# Exploring a minibinder's grip on a phosphopantetheine-binding protein

The binder covers a surface of short helices and loops, where leucines, methionines and a phenylalanine lie among charged side chains. This surface belongs to the target, a phosphopantetheine-binding protein from Actinomycetes. The structures and binding effects described here may be plausible, but they are computed, not measured.

Target sequence: MDGTTSTAGNAGTDHNAGAGGTAGTAGPAPAPAPPTSADLRASVSAMIGTPPGEIAGDANLVLLGLGSLEMMRLVNRWRRQGLAIEFRDLAAEPTIDAWTERLASAGAKGSPGAKR

Starting binder, 87 residues in three helices: EEEERRRFFEELLEIARIFFEMFRSMIREVRRRRRRRGGGRVRREIRRIIRIFIRFFIEFFLYFIFKYNDLDEEEAIRIIRRFRRRR

Folding the sequences together gives this model.
Amino acid sequence: MDGTTSTAGNAGTDHNAGAGGTAGTAGPAPAPAPPTSADLRASVSAMIGTPPGEIAGDANLVLLGLGSLEMMRLVNRWRRQGLAIEFRDLAAEPTIDAWTERLASAGAKGSPGAKR
Amino acid sequence: EEEERRRFFEELLEIARIFFEMFRSMIREVRRRRRRRGGGRVRREIRRIIRIFIRFFIEFFLYFIFKYNDLDEEEAIRIIRRFRRRR
Repeated sequence: MDGTTSTAGNAGTDHNAGAGGTAGTAGPAPAPAPPTSADLRASVSAMIGTPPGEIAGDANLVLLGLGSLEMMRLVNRWRRQGLAIEFRDLAAEPTIDAWTERLASAGAKGSPGAKR
Repeated sequence: EEEERRRFFEELLEIARIFFEMFRSMIREVRRRRRRRGGGRVRREIRRIIRIFIRFFIEFFLYFIFKYNDLDEEEAIRIIRRFRRRR
């Protein structure tokens, strides 16, 4: 006769807790890890519809259908995350491989931080 | 006010230069592959790249025109996407 209470208890699957206590400065969050090539393929796939596995690392993304608008959205998104990236960096060589390298370099330099 | 309009146009010109450089890079790559693929394919690829460049450029100008009129970024994107679908 009971059996109407079956929703209790369920682990939070939120396991990203870790990352650490922000040490009190409360300033901008530390620079996040730069996107990986898999992250880039997923983002591009969502924008142009090509499956991520079909996006070769050296394929020209503009030729695959990525427009200037999508490229600007990616730049703005990454700059909001603190990465020192500019539209010209992406437009110079629009491939997953080049972008991965450029973004890793932007994050590895500790994101010169400030700016803006 | 004229100063801000001037800065806006300067940014526009700088981005246009970047698009031109991207266009030249794509053409250079197609020409480099000419040795392996034959001339007929090169001409067809160049035509395709020209069409892509024109579309890329038009979307860029539409975005900046909307931004100059203080449209929200999401609204501008929505309008441009609708324009793109007009095949």

Every edit changes the binder, and each trial is compared with the current lead, initially the starting design.

## Trial 1

What does F19Y/Y63M do in helices 1 and 2?

Result: Predicted affinity is lower. In the current lead, F19 rests against target F87, and Y63 against target L69 and M72. The variant has no reliable placement, so either the added hydroxyl or the lost ring could be responsible.

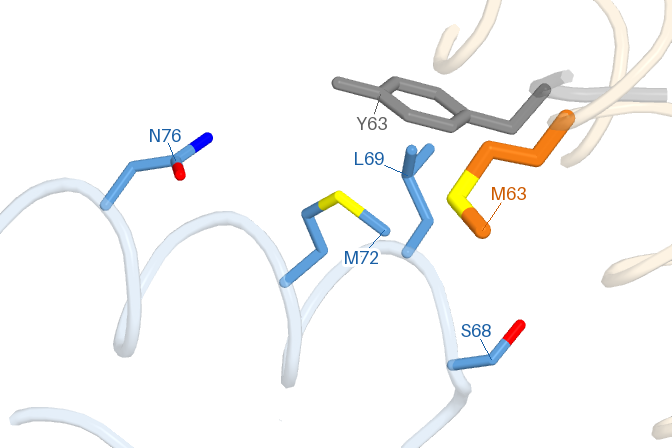
Y63M near target L69 and M72, with the old side chain gray, the new one orange and target residues blue. Here and below, any dashes link polar atoms that lie close in one sampled model; the text follows the consensus of the predictions, so the two can differ.

## Trial 2

How does I18Q/R48F fare in the same two helices?

Result: The pair is predicted to be damaging. I18 lies against target R88, while R48 hydrogen-bonds to the backbone of target L63. Glutamine adds polarity and phenylalanine cannot donate that bond, but the variant's uncertain placement leaves the cause open.

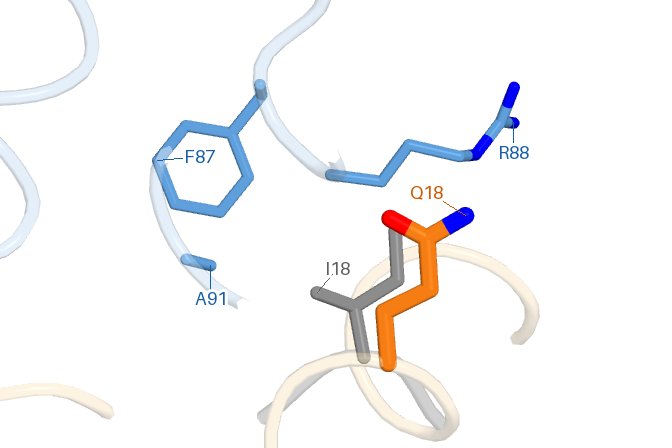
I18Q, overlaid on the earlier pose, near target F87, R88 and A91.

## Trial 3

What follows from E14Y/R84H, in helices 1 and 3?

Result: The change is predicted to be tolerated, leaving the current lead in place. Y14 leans on target R88 where glutamate formed a salt bridge, and H84 gives up arginine's bridge to target E70. The new packing may offset these losses, or the bridges may contribute little.

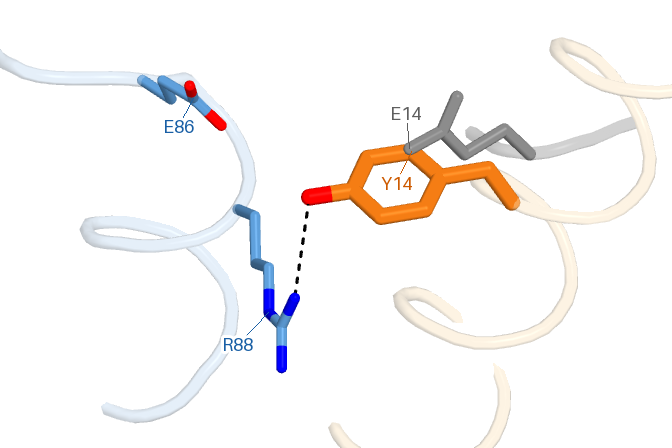
E14Y beside target E86 and R88.

## Trial 4

How does helix 2 respond to E59S/Y63I?

Result: Predicted affinity falls. Serine removes a negative charge near target E70, which might seem helpful, while isoleucine replaces the ring touching target L69 and M72. No dependable pose emerges. Both variants lacking Y63 have lost ground, hinting that the tyrosine matters.

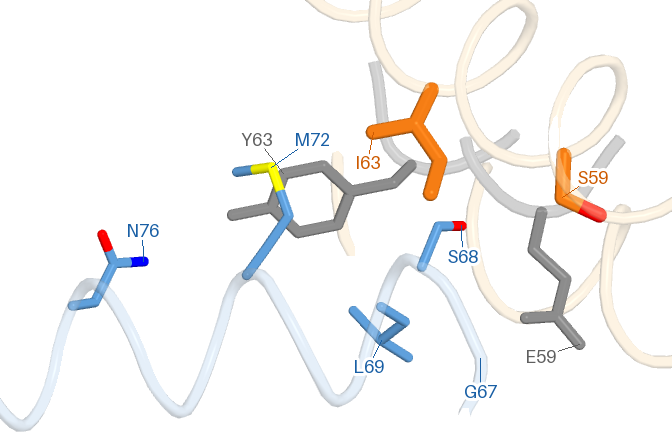
Y63I and E59S near target S68, L69 and M72.

## Trial 5

What about S25M/I52Y, in helices 1 and 2?

Result: This combination is predicted to be damaging. S25 has no lasting target contact, whereas I52 fits against target V62 and L63. Tyrosine may be too bulky there, though the variant cannot be placed with confidence and methionine could also be at fault.

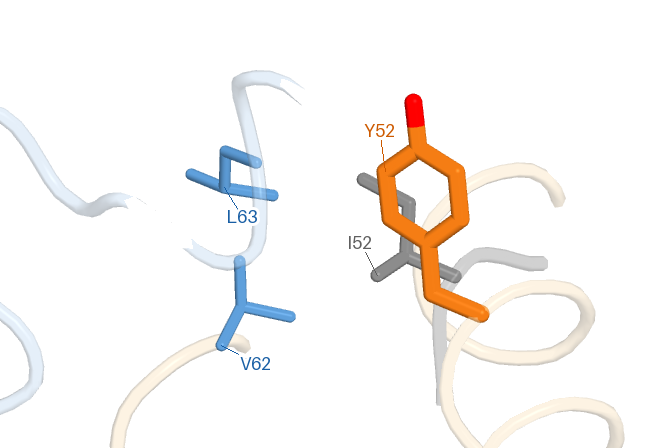
I52Y beside target V62 and L63.

## Trial 6

What is the effect of M22L/F60R, in helices 1 and 2?

Result: Predicted affinity is higher, and this becomes the current lead. Position 22 moves from target A91 to V62 and P94, nonpolar partners suited to leucine. R60 retains the backbone hydrogen bond to target S68 and touches target M72 and F87, plausibly through its hydrocarbon stem. Binder E29 also gains contact with target L63. Neither edit can be credited alone.

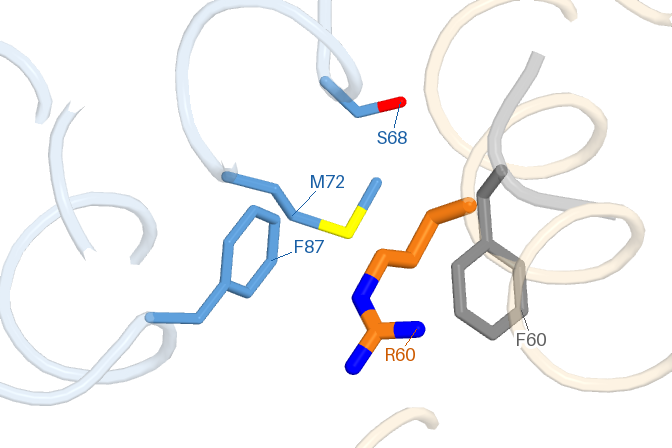
F60R near target S68, M72 and F87.

## Trial 7

Where does S25Q/R84T, in helices 1 and 3, take the design?

Result: The pair is predicted to be advantageous and is carried forward. S25, by now hydrogen-bonded to target N60, becomes a longer glutamine that reaches the backbone of target A92. R84 only grazes target L69 and E70, and T84 has no stable contact.

Elsewhere, binder R85 gains a salt bridge to target E70 and binder E59 meets target L69. Binder E14 loses its bridge to target R88, and binder L22 leaves target V62. The benefit may come from this wider rearrangement.

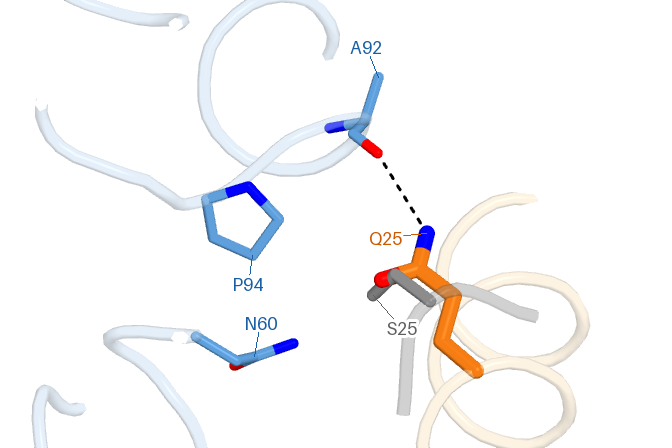
S25Q near target N60, A92 and P94.

## Trial 8

How does Q25H/E59Q compare, in helices 1 and 2?

Result: The variant has lower predicted affinity. H25 merely brushes target A92, losing glutamine's hydrogen bond. Q59 still touches target L69 and sheds the charge near target E70, but binder R85 loses its bridge to E70. The missing polar links may outweigh any relief of repulsion.

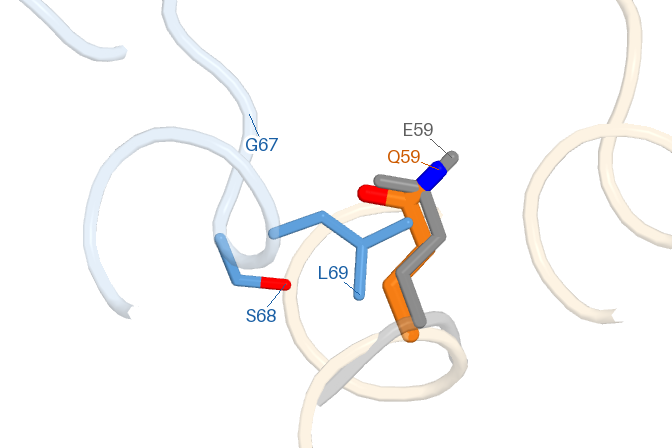
E59Q near target G67, S68 and L69.

## Trial 9

What happens with I18W/Y63A, in helices 1 and 2?

Result: Predicted affinity is far lower. I18 sits against target F87 and R88, while Y63 covers target L69 and M72 and hydrogen-bonds to target N76. Tryptophan could crowd one site and alanine leave the other bare, but no trustworthy pose confirms either.

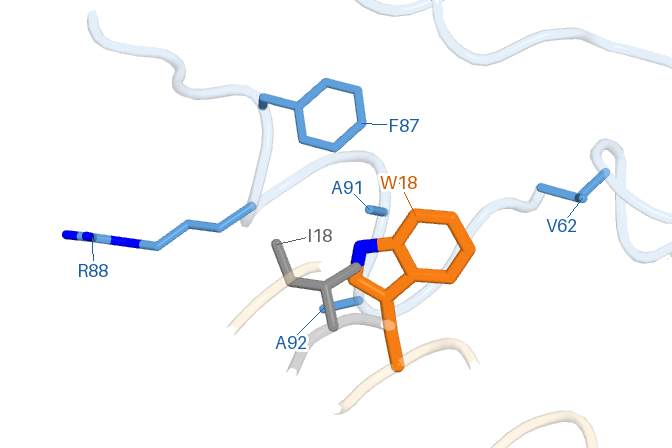
I18W, superimposed on the earlier pose, near target F87, R88 and A91.

## Trial 10

What does F56Y/E59L do to helix 2?

Result: It is predicted to be severely damaging. F56 nestles among target V62, G67, S68, M71 and F87, with a backbone hydrogen bond to S68. Such close surroundings may not accommodate a hydroxyl. Leucine also replaces the glutamate beside target L69, and the variant's position is too uncertain to separate the effects.

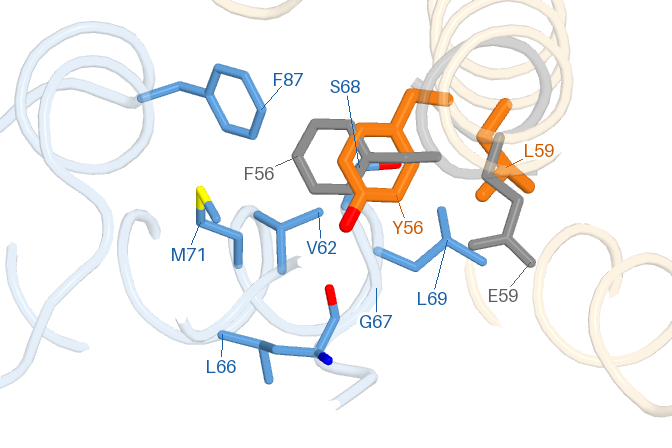
F56Y and E59L, overlaid on the earlier pose, near target V62, S68, L69, M71 and F87.

## Trial 11

How does I49V/N69R, also in helix 2, fare?

Result: Predicted affinity drops. I49 presses against target L63, which valine, one carbon smaller, scarcely reaches. Binder position 69 has no persistent contact before or after, so reduced packing is the likelier explanation.

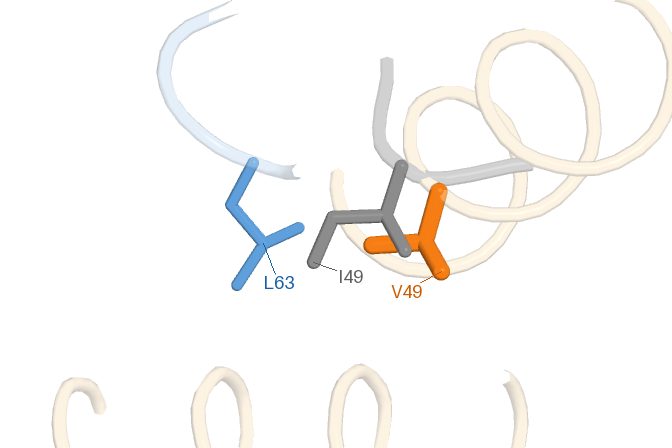
I49V beside target L63.

## Trial 12

What comes of L22N/R85Q, in helix 1 and the tail after helix 3?

Result: These edits are predicted to be highly damaging. Polar asparagine replaces the leucine against target P94, and neutral glutamine replaces the arginine paired with target E70. Either could matter, as the model finds no convincing arrangement.

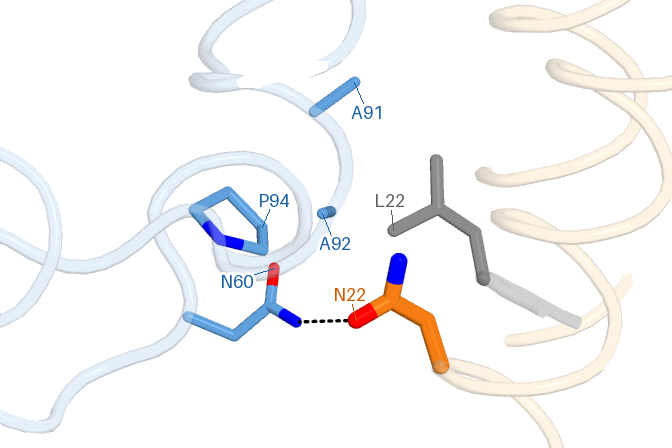
L22N near target N60, A92 and P94.

## Trial 13

What about R48L/R85V, in helix 2 and the tail?

Result: Here predicted affinity is lower. R48's hydrogen bond to the target L63 backbone and R85's bridge to target E70 both disappear. Neither nonpolar replacement finds a steady partner, which probably leaves the losses uncompensated.

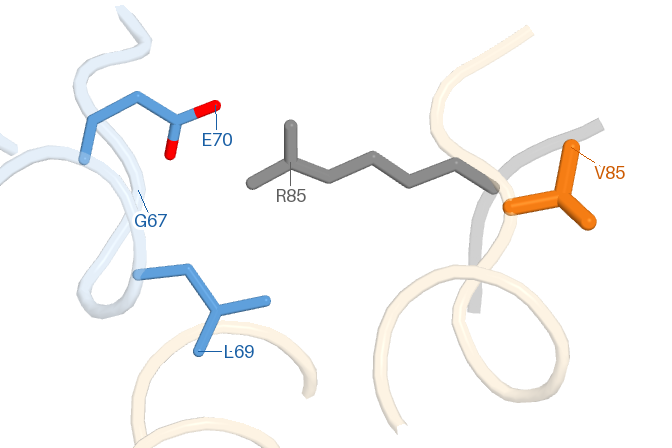
R85V near target L69 and E70.

## Trial 14

How does I18V/R48K perform, in helices 1 and 2?

Result: Predicted affinity is about unchanged, and the edits are not kept. V18 preserves isoleucine's contacts with target F87 and R88. K48 loses the hydrogen bond to target L63, suggesting that this bond is dispensable, at least when positive charge remains.

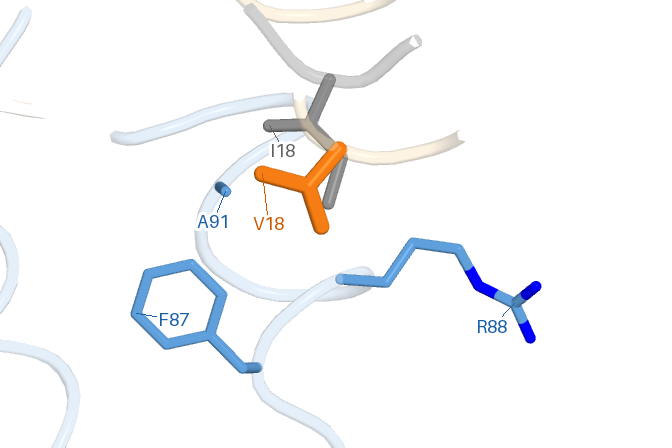
I18V near target F87, R88 and A91.

## Trial 15

What is the effect of R48M/E59Y in helix 2?

Result: Predicted affinity is much lower. Methionine removes the charge and hydrogen-bond donor facing target L63, and tyrosine adds bulk beside target L69. Without a credible pose, the size of the drop is unexplained.

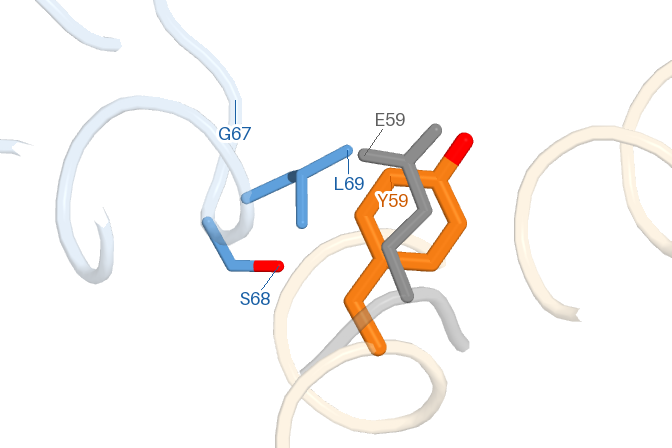
E59Y near target G67, S68 and L69.

## Trial 16

What does E21I/M26L do in helix 1?

Result: The edits are predicted to be advantageous, giving a new current lead. E21 has no steady partner, but I21 settles against target R88, A91 and A92. L26 gives up methionine's contact with target L63, so the new nonpolar packing seems the likelier contributor, though it is not tested alone.

Binder E14 regains its bridge to target R88, and binder Q25 hydrogen-bonds to the target A91 backbone and touches target P94. Binder Y63 loses its bond to target N76, and binder I77 leaves target L69.

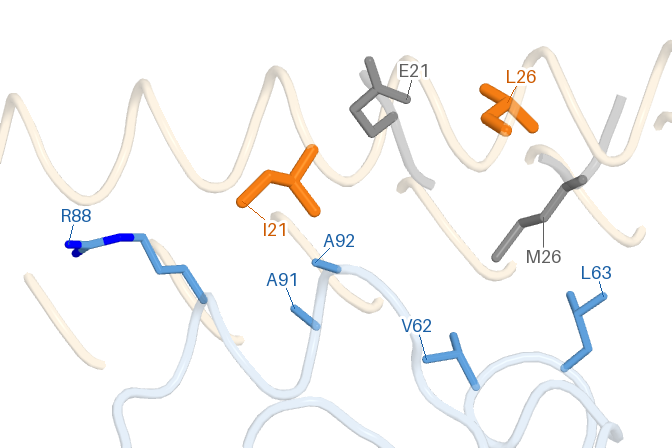
E21I and M26L near target L63, R88, A91 and A92.

## Trial 17

How does E10R/R81E fare, in helices 1 and 3?

Result: The swap is predicted to be damaging. Position 10 stays clear of the target. R81 bridges to target E70 while lying near target R73. E81 instead pairs with R73, touches target L69 and puts like charge near E70. Helix 1 contacts also shift, with binder I21 losing target R88 and A91.

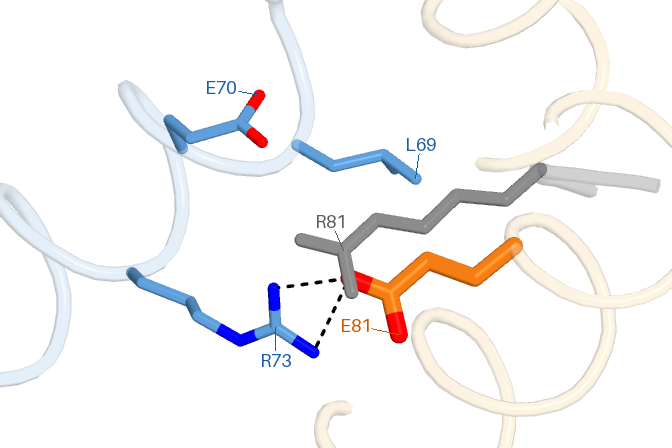
R81E near target L69, E70 and R73.

## Trial 18

What happens with E74D/R81E in helix 3?

Result: Predicted affinity is lower. Position 74 makes no lasting contact either way. E81 again touches target L69 and trades the E70 bridge for one with target R73, while binder I18 loses target F87. Two declines sharing R81E suggest that arginine suits this position better.

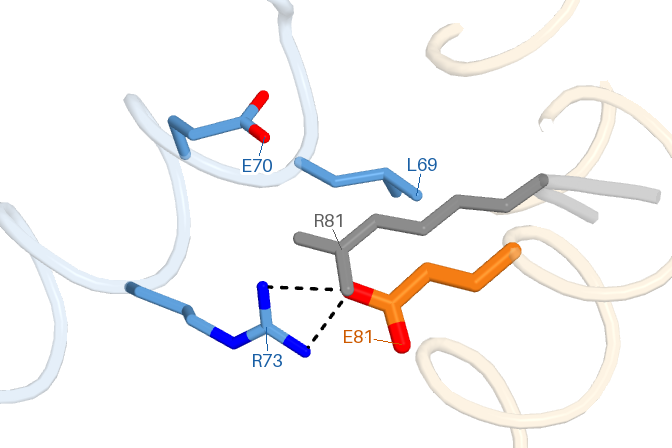
R81E beside target L69, E70 and R73.

## What this target wants from a binder

The best design comes from trial 16 and carries E21I/M22L/S25Q/M26L/F60R/R84T. Its modelled interface is confident, and its predicted affinity is far higher than the starting design's.

Final sequence: EEEERRRFFEELLEIARIFFILFRQLIREVRRRRRRRGGGRVRREIRRIIRIFIRFFIERFLYFIFKYNDLDEEEAIRIIRRFTRRR

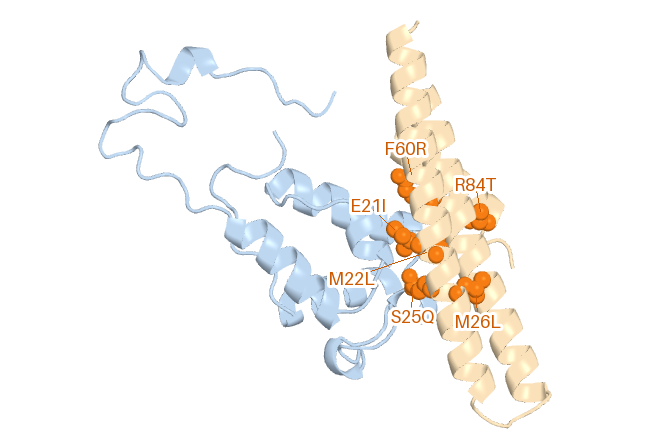
The final complex, with the target pale blue, the binder pale orange and side chains that differ from the start as orange spheres.

Because edits come in pairs, individual preferences remain inferences. The predictions favor a nonpolar center on helix 2: F56 amid target V62, M71 and F87, I49, I52 and F53 against target L63, and Y63 over target L69 and M72. Binder R60 adds packing on target M72 and F87.

On helix 1, they favor isoleucine or valine at 18 against target F87, isoleucine at 21 against target R88, A91 and A92, and leucine at 22. Glutamine at 25 supplies hydrogen bonds to target N60 and the A91 backbone. Positive charge is favored at binder positions 81 and 85, facing target E70, and at 48.

The predictions argue against larger rings at binder positions 18, 52 and 56, a smaller residue at 49, replacing Y63, or reversing the charge at 81. Even binder E59, despite its like-charged target neighbor E70, appears worth keeping: every pair that replaces it has lower predicted affinity.